Minibinder variants against an AB hydrolase-1 domain-containing protein

Target, an AB hydrolase-1 domain-containing protein: MFLLEGRFMTTAIHGKPTILLVHGAWHGAWCWDKFVPALTAQGWHTLTVDLPSASMGSNETAGMYDDARIIRARLGEIDGPVTILAHSYGGVPVTEAAASAPNVSRILYLAGFQLDEGASLVSESGGQLPSGDTGTLPVPDNPAKVLFSDIIAEEADRAVQRLVPQSIRSFSEPLTAAAWKKVSSRYIVCEHDEMLPPAYQESMGQRAGRLYRLPSGHSPFLSMVTALAELITADADS

Starting minibinder: MSEVIKKEYEGLDDEELLEKLGRVAEFAVKFARIMMGAPEEEDKEYFREFLIEELIEIRGLSREDAEELIDEHEARKKARE

In silico complex, binder last:
């Protein structure tokens, strides 16, 4: 059978690339609502996940390993190679889950925690949690400033209203494997980030195979939607 | 600190190590402020304590020796200004 628009068509076997978007602390899959259309317009088959560590109700027992289990299950539903975009805290359970997921071809850490075996978000910070590994961490004080600093006030306020408490256990459980040692990775530094200092992001990003920079706050999937989608798409060809 | 992270740091001289750890300490200070309600005036204490603890872990120093190393590093930074 000969191709009709063959110069214009991709093969069905290697069809459109798949990207899985993994949100950070206090968020949910809703945070990608503006970003999914931009990736779709760039030719991505775009999927999301809701992490159990960030839920509307009390979820003190869902931790990082539960998040990783959910991510791994989601990955098992996908035929073919998957790129993962991991935002902020989401980098930790992605790093855990992808270590045992054979279809992950690339991990993009977006202002994300690219940590090594034995590390947790808390151990990295040196901080002490108020109640050990139980309970929830409330949404940070002044969340628009720290999470949405480069987003207009009305849109930032709408995002803030959707934030939920985060499981303390999710910040405390240590990595048992570091997927970026075997899976190709990239780090995207958010240069004006008010939550995760850019210099710290640069330092963690030394673990990645390549480092990119955006002049954004913590959440470019809201503030620099087109630029982020174009960056991810251009990286896929490299 | 895992064995892999310790190997990453073993090739660094003390100045390189302290510069790299300083970047992580910036996050530790931010975490304390945002998540633990730490007051701003405690930022320097948290920064210093983080460095001490990491030097003890990475180099096997006593607390006193870690503090001396940090003090020497800070003095050299001031002298360069």
């Amino acid at each position: 059978m000969f191709l009709l628009e063959g110069r214009f068509m991709t093969t069905a076997i290697h069809g459109k690339p798949t990207i899985l978007l993994v949100h950070g602390a206090w968020h949910g899959a809703w945070c990608w609502d503006k970003f999914v259309p931009a990736l779709t317009a760039q030719g991505w088959h775009t999927l999301t996940v809701d992490l159990p560590s960030a839920s509307m109700g009390s979820n003190e027992t869902a931790g990082m390993y539960d998040d990783a289990r959910i991510i791994r299950a989601r990955l098992g539903e996908i035929d073919g190679p998957v790129t993962i975009l991991a935002h902020s805290y989401g980098g930790v359970p992605v790093t855990e889950a992808a270590a045992s997921a054979p279809n992950v071809s690339r991990i993009l850490y977006l202002a994300g925690f690219q940590l090594d075996e034995g590390a947790s978000l808390v151990s990295e910070s040196g901080g002490q949690l108020p109640s050990g590994d139980t309970g929830t961490l409330p949404v940070p004080d002044n969340p628009a400033k720290v999470l949405f600093s480069d987003i207009i006030a009305e849109e930032a306020d709408r995002a803030v209203q959707r934030l939920v408490p985060q499981s303390i256990r999710s910040f405390s459980e240590p990595l048992t494997a570091a997927a970026w040692k075997k899976v190709s990775s990239r780090y995207i530094v958010c240069e004006h980030d008010e939550m995760l200092p850019p210099a710290y992001q640069e330092s963690m990003g030394q673990r990645a195979g390549r480092l990119y920079r955006l002049p954004s706050g913590h959440s470019p999937f809201l503030s620099m939607v087109t630029a982020l989608a174009e960056l991810i798409t251009a990286d896929a060809d490299s | 600190m895992s064995e892999v992270i310790k190997k990453e740091y073993e090739g660094l001289d003390d100045e390189e190590l302290l510069e790299k750890l300083g970047r992580v300490a910036e996050f530790a200070v931010k975490f304390a402020r945002i998540m633990m309600g730490a007051p701003e005036e405690e930022d320097k204490e948290y920064f210093r304590e983080f460095l001490i603890e990491e030097l003890i872990e990475i180099r096997g120093l006593s607390r006193e020796d870690a503090e001396e190393l940090i003090d020497e590093h800070e003095a050299r930074k001031k002298a360069r200004e």

All structures and binding effects here are model predictions, so experiments might show something different.

1. F31->M. In the starting design, F31 on binder helix 2 rests against target L129 and F171. Predicted affinity is far lower with methionine, and the variant cannot be placed reliably on the target. This version of the interface may depend on the rigid ring to hold it in position. The start remains the working design.

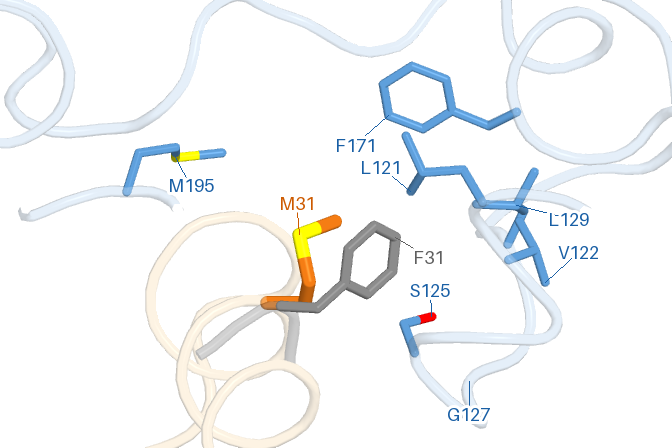
F31->M, with the old side chain in gray, the new one in orange, and target residues including L129, F171 and M195 in blue. Dashes in these pictures mark polar contacts in a single prediction; some don't hold up in repeat predictions, and the text doesn't count them.

2. I34->W. Binder I34, a turn further along helix 2, touches target V146 and M195. The mutation is predicted to be severely damaging. No dependable bound structure emerges, but a plausible reading is that the indole is too bulky for a spot that accommodates isoleucine.

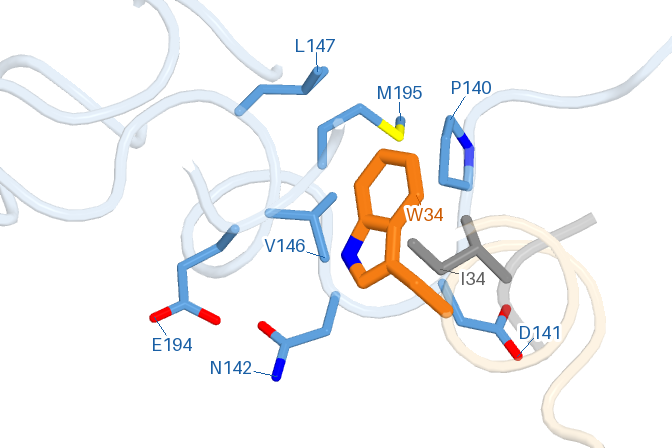
I34->W laid onto the earlier design's pose, near target P140, V146 and M195.

3. V24->W + F27->V. On helix 2, V24 meets target Y200, while F27 lies among target F113, E124, S125, L196, P197 and Y200. The pair underperforms badly in silico, and its placement is uncertain. Shrinking such a well-surrounded ring probably leaves a cavity, although the tryptophan could also be responsible.

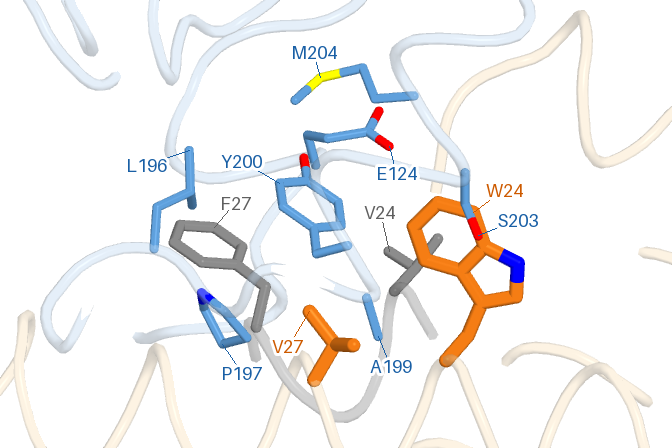
V24->W + F27->V, with target residues including E124, L196, P197 and Y200.

4. M36->V. The helix 2 methionine leans on P130 in a target loop. Predicted binding is reduced, with no trustworthy complex to inspect. Valine may be too short to reach the proline, and its beta branch is generally less comfortable in a helix.

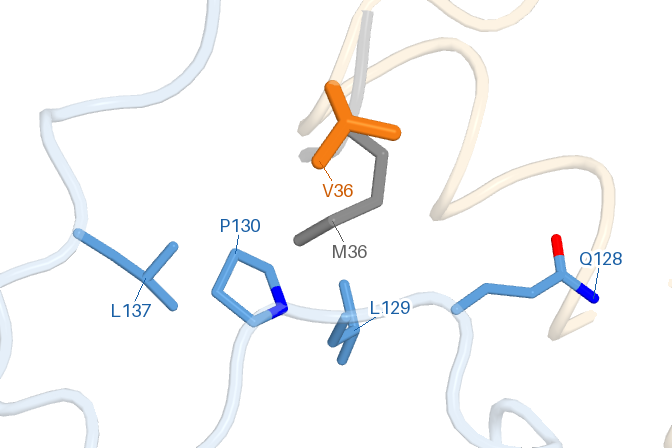
M36->V beside target Q128, L129, P130 and L137.

5. R23->I. Binder R23 on helix 2 lies against A199 and S203 of a target helix, without forming a salt bridge. Predicted affinity is higher, and R23->I enters the working design. Isoleucine touches target A199 and Y200, suggesting that a compact hydrophobic group suits this uncharged patch. Elsewhere, binder K6 gains a salt bridge to target E124, and binder V4 loses its packing against target D116.

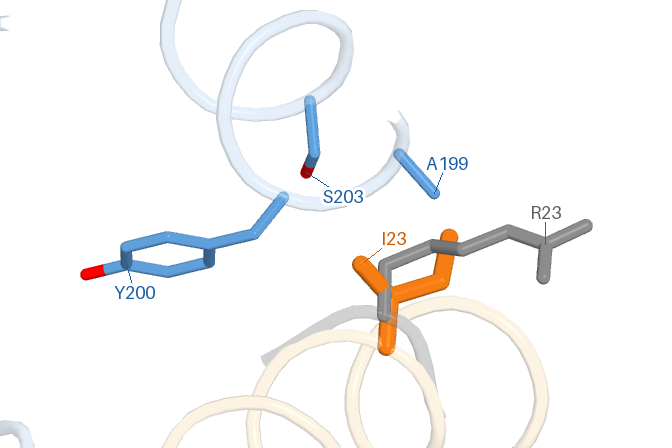
R23->I next to target A199, Y200 and S203.

6. F31->M. With I23 in place, the binder's F31 ring contacts target L121, L129 and M195. This time the mutation is predicted to be roughly neutral, and it is not kept. Methionine retains target L129 and M195. The contrast with step 1 suggests that I23 steadies the interface enough to make the ring dispensable.

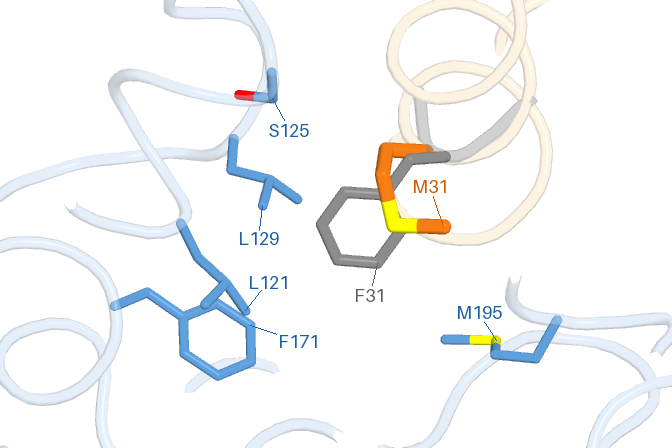
F31->M among target L121, S125, L129, F171 and M195.

7. I23->M. The working design's isoleucine sits against target A199 and Y200. Methionine underperforms it in silico. The new side chain keeps A199 but loses Y200, so hydrophobicity alone seems insufficient, and the branched shape probably fits better beside the tyrosine.

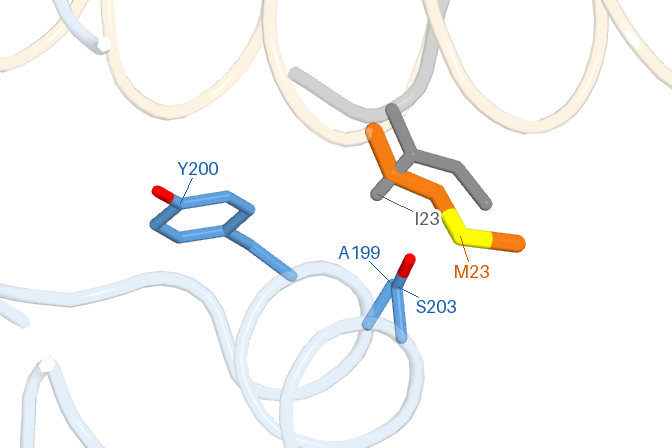
I23->M with target A199, Y200 and S203.

8. Y46->T. Y46 on binder helix 3 contacts target Q128. Predicted binding is essentially unchanged, and tyrosine stays. Threonine reaches the same glutamine, which implies that this contact does not require an aromatic ring.

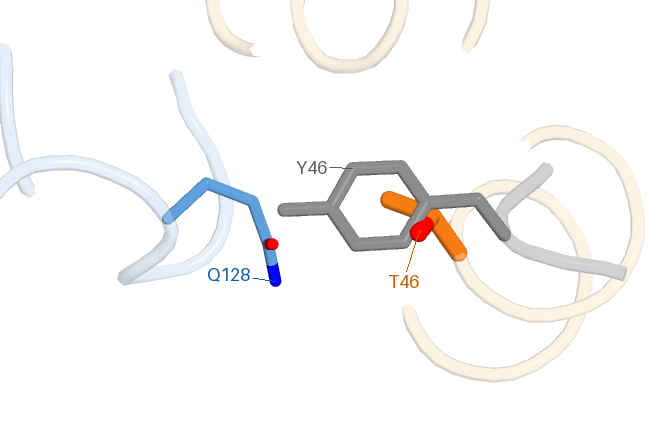
Y46->T beside target Q128.

9. K30->Y. From helix 2, K30 forms a salt bridge with target E194, hydrogen bonds to its backbone and touches target P197. The change is predicted to be strongly deleterious. Tyrosine gives up those interactions and settles on target M195, which binder F31 no longer contacts. The cost could come from the lost polar bonds or from the ring disturbing nearby packing.

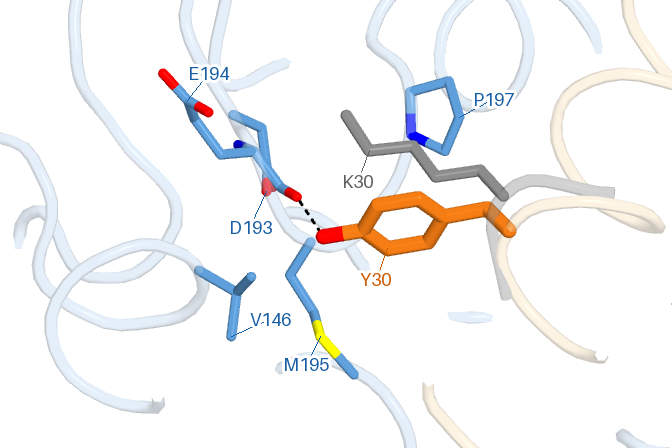
K30->Y with target residues including E194, M195 and P197.

10. V24->R. Binder V24 rests on target Y200. Predicted binding is improved, and V24->R joins R23I in the working design. Arginine preserves the Y200 contact, lies along target E124 in a salt bridge, and hydrogen bonds to the backbone of target S123 and E124. Its long stem apparently does the valine's job while its charged tip reaches new partners.

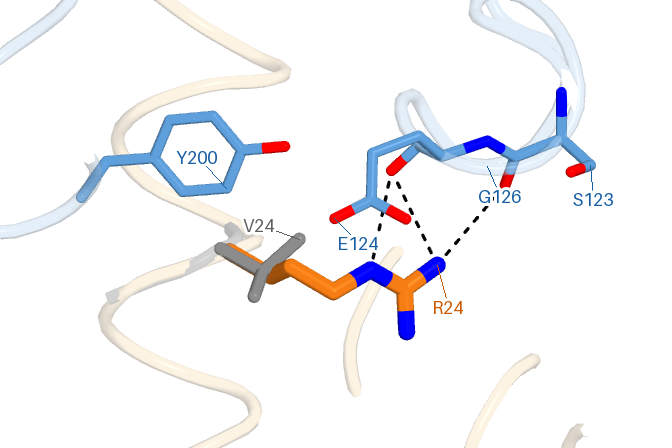
V24->R near target S123, E124, G126 and Y200.

11. R24->K. The binder's arginine engages target S123, E124 and Y200. Lysine is predicted to be tolerated, with little change either way, and arginine is retained. K24 simply lies against target E124, without the salt bridge or backbone hydrogen bonds. Those particular bonds may therefore matter less than having a long, positive side chain near the glutamate.

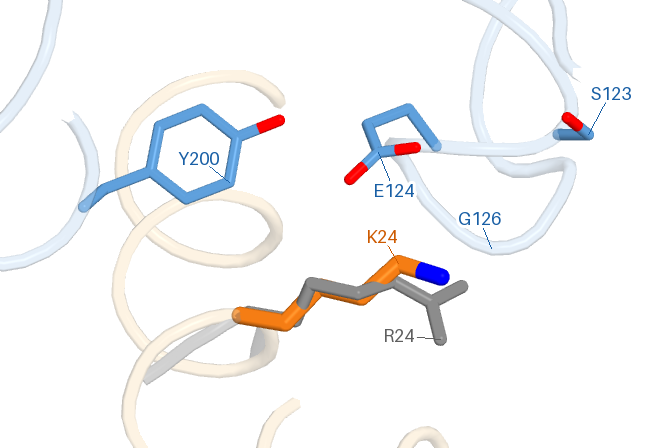
R24->K near target S123, E124, G126 and Y200.

12. M1->H + A28->T. M1, at the binder's N-terminus, touches target G118, and A28 on helix 2 faces target S125. Together the mutations give lower predicted affinity. Histidine contacts target G126 instead, threonine adds target Q128 to S125, and binder M35 loses target L129. Threonine might crowd a close approach, but its effect cannot be separated from the histidine's.

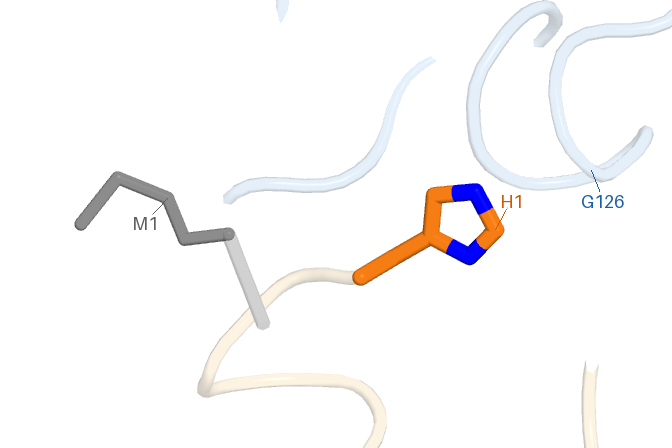
M1->H near target G126, with the old binder laid onto the new pose.

13. E53->I. E53 on binder helix 3 only grazes target G126. The swap is predicted to be neutral and is not carried forward. Isoleucine finds no lasting partner on the target, so this position is probably peripheral.

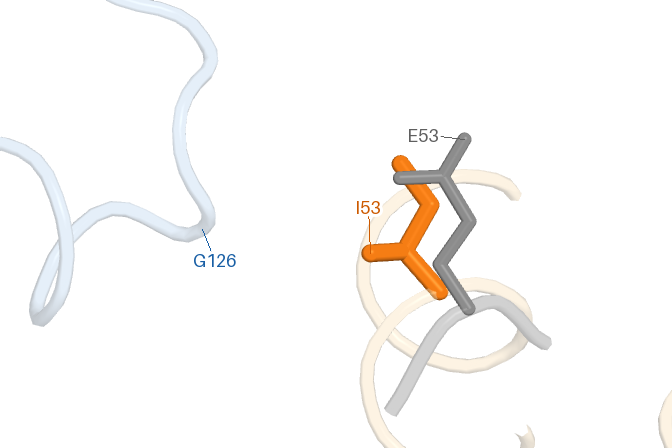
E53->I and target G126.

14. F31->M + Y46->I. Binder F31 now contacts target L121, L129, F171 and M195, while binder Y46 just brushes target Q128. The combination outperforms the working design in silico, and both mutations are adopted. M31 keeps target L129 and M195, I46 and binder A32 both settle against target Q128, and binder M35 regains target P140. Since F31->M alone shows no predicted benefit in earlier backgrounds, closer packing around Q128 is a tempting explanation, but no variant isolates Y46->I.

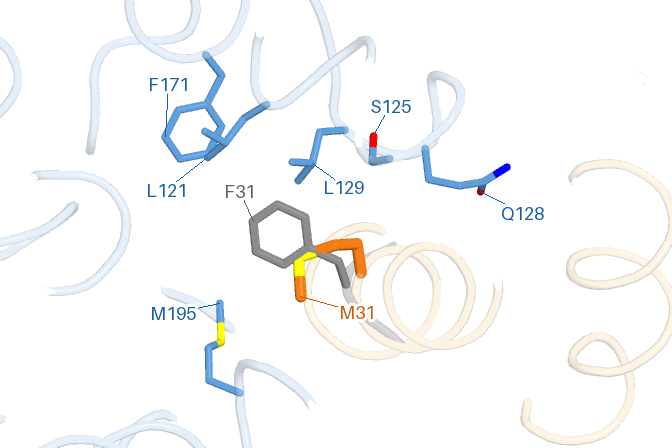
F31->M with target residues including Q128, L129, F171 and M195.

15. V4->L + F50->S. V4 on helix 1 makes glancing contact with target D116 and E117, and F50 on helix 3 covers target S125 and G126. Predicted binding is reduced. Leucine reaches E117, but serine makes no stable contact, and binder R24 loses its packing and backbone hydrogen bond with target E124. Removing the ring is the likelier cause, though neither mutation is tested alone.

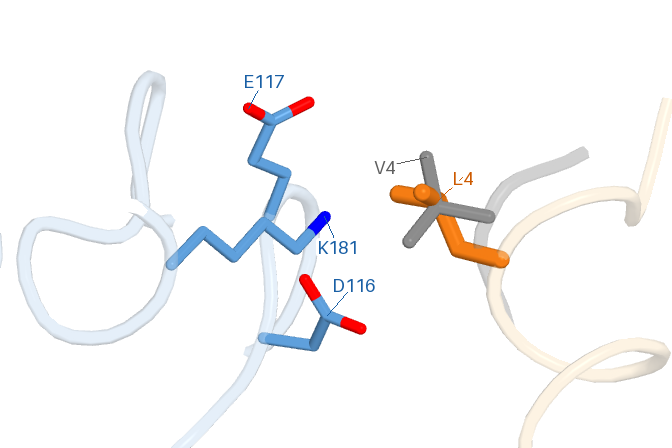
V4->L beside target D116, E117 and K181.

16. K30->G. The binder's lysine holds target E194 through a salt bridge and a backbone hydrogen bond, and also touches target M195 and P197. Predicted affinity is about the same, and lysine stays. Glycine has no steady contact with the target, so the contacts do not explain this tolerance. It does suggest that the penalty in step 9 comes more from adding tyrosine than from removing lysine.

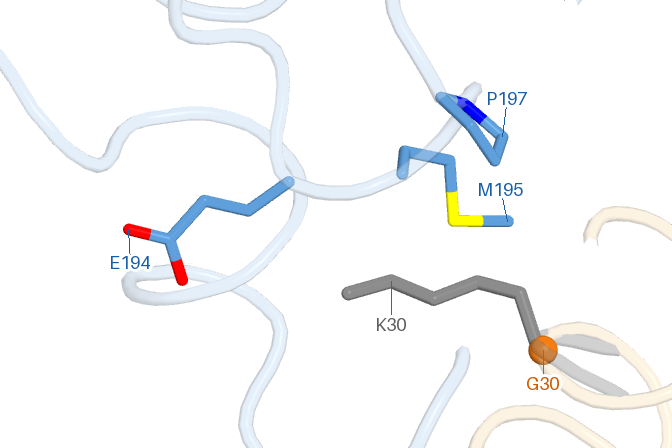
K30->G near target E194, M195 and P197.

17. R24->Y + K30->R. Binder R24 engages target S123, E124 and Y200, while binder K30 engages target E194, M195 and P197. This pair is predicted to be highly damaging. Tyrosine keeps only Y200, and arginine keeps P197 and the E194 backbone bond but forms no salt bridge. Binder M31 also loses target M195, echoing step 9. Lost charge at 24, extra bulk at 30, or both could be to blame.

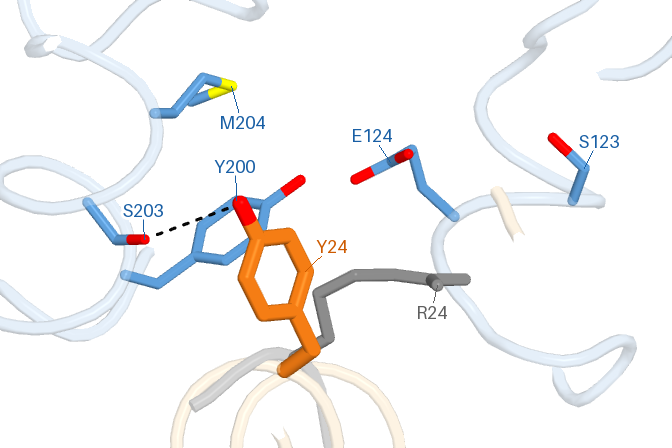
R24->Y with target residues including S123, E124 and Y200.

The best design overall is the one from step 14, carrying R23->I + V24->R + F31->M + Y46->I. It far outperforms the start in silico, and its interface is modelled with confidence.

Final sequence: MSEVIKKEYEGLDDEELLEKLGIRAEFAVKMARIMMGAPEEEDKEIFREFLIEELIEIRGLSREDAEELIDEHEARKKARE

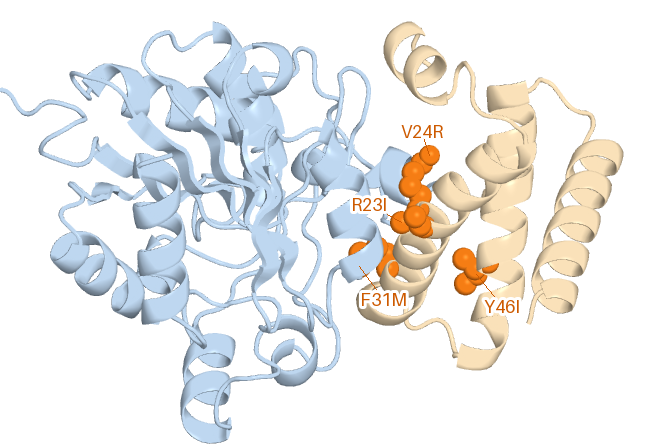
The whole final complex, with the target in pale blue, the binder in pale orange, and side chains that differ from the start as orange spheres.

For this target, the predictions favor an interface carried by binder helix 2. The clearest preferences are a branched hydrophobic residue at 23, against target Y200, and a long, positive one at 24, beside target E124, where arginine and lysine do about equally well. Binder F27 occupies a broad patch including target F113, L196 and Y200 and looks worth keeping, as does the small A28, although each is changed only as part of a pair.

Further along, the models favor a hydrophobic run: binder M31 on target L129 and M195, I34 on target P140, V146 and M195, M35 near target W26 and L137, and M36 on target P130. Methionine at 31 is acceptable only in the designs that already have I23. Helix 3 lends support, with I46 on target Q128 and F50 over target S125 and G126.

The predictions argue against tryptophan at 34, tyrosine at 30, valine at 36 and methionine at 23 and, less directly, against aromatics at 24 or small residues at 27 and 50. Binder position 53 appears to contribute little, and at position 30, avoiding bulk seems to matter more than keeping the salt bridge.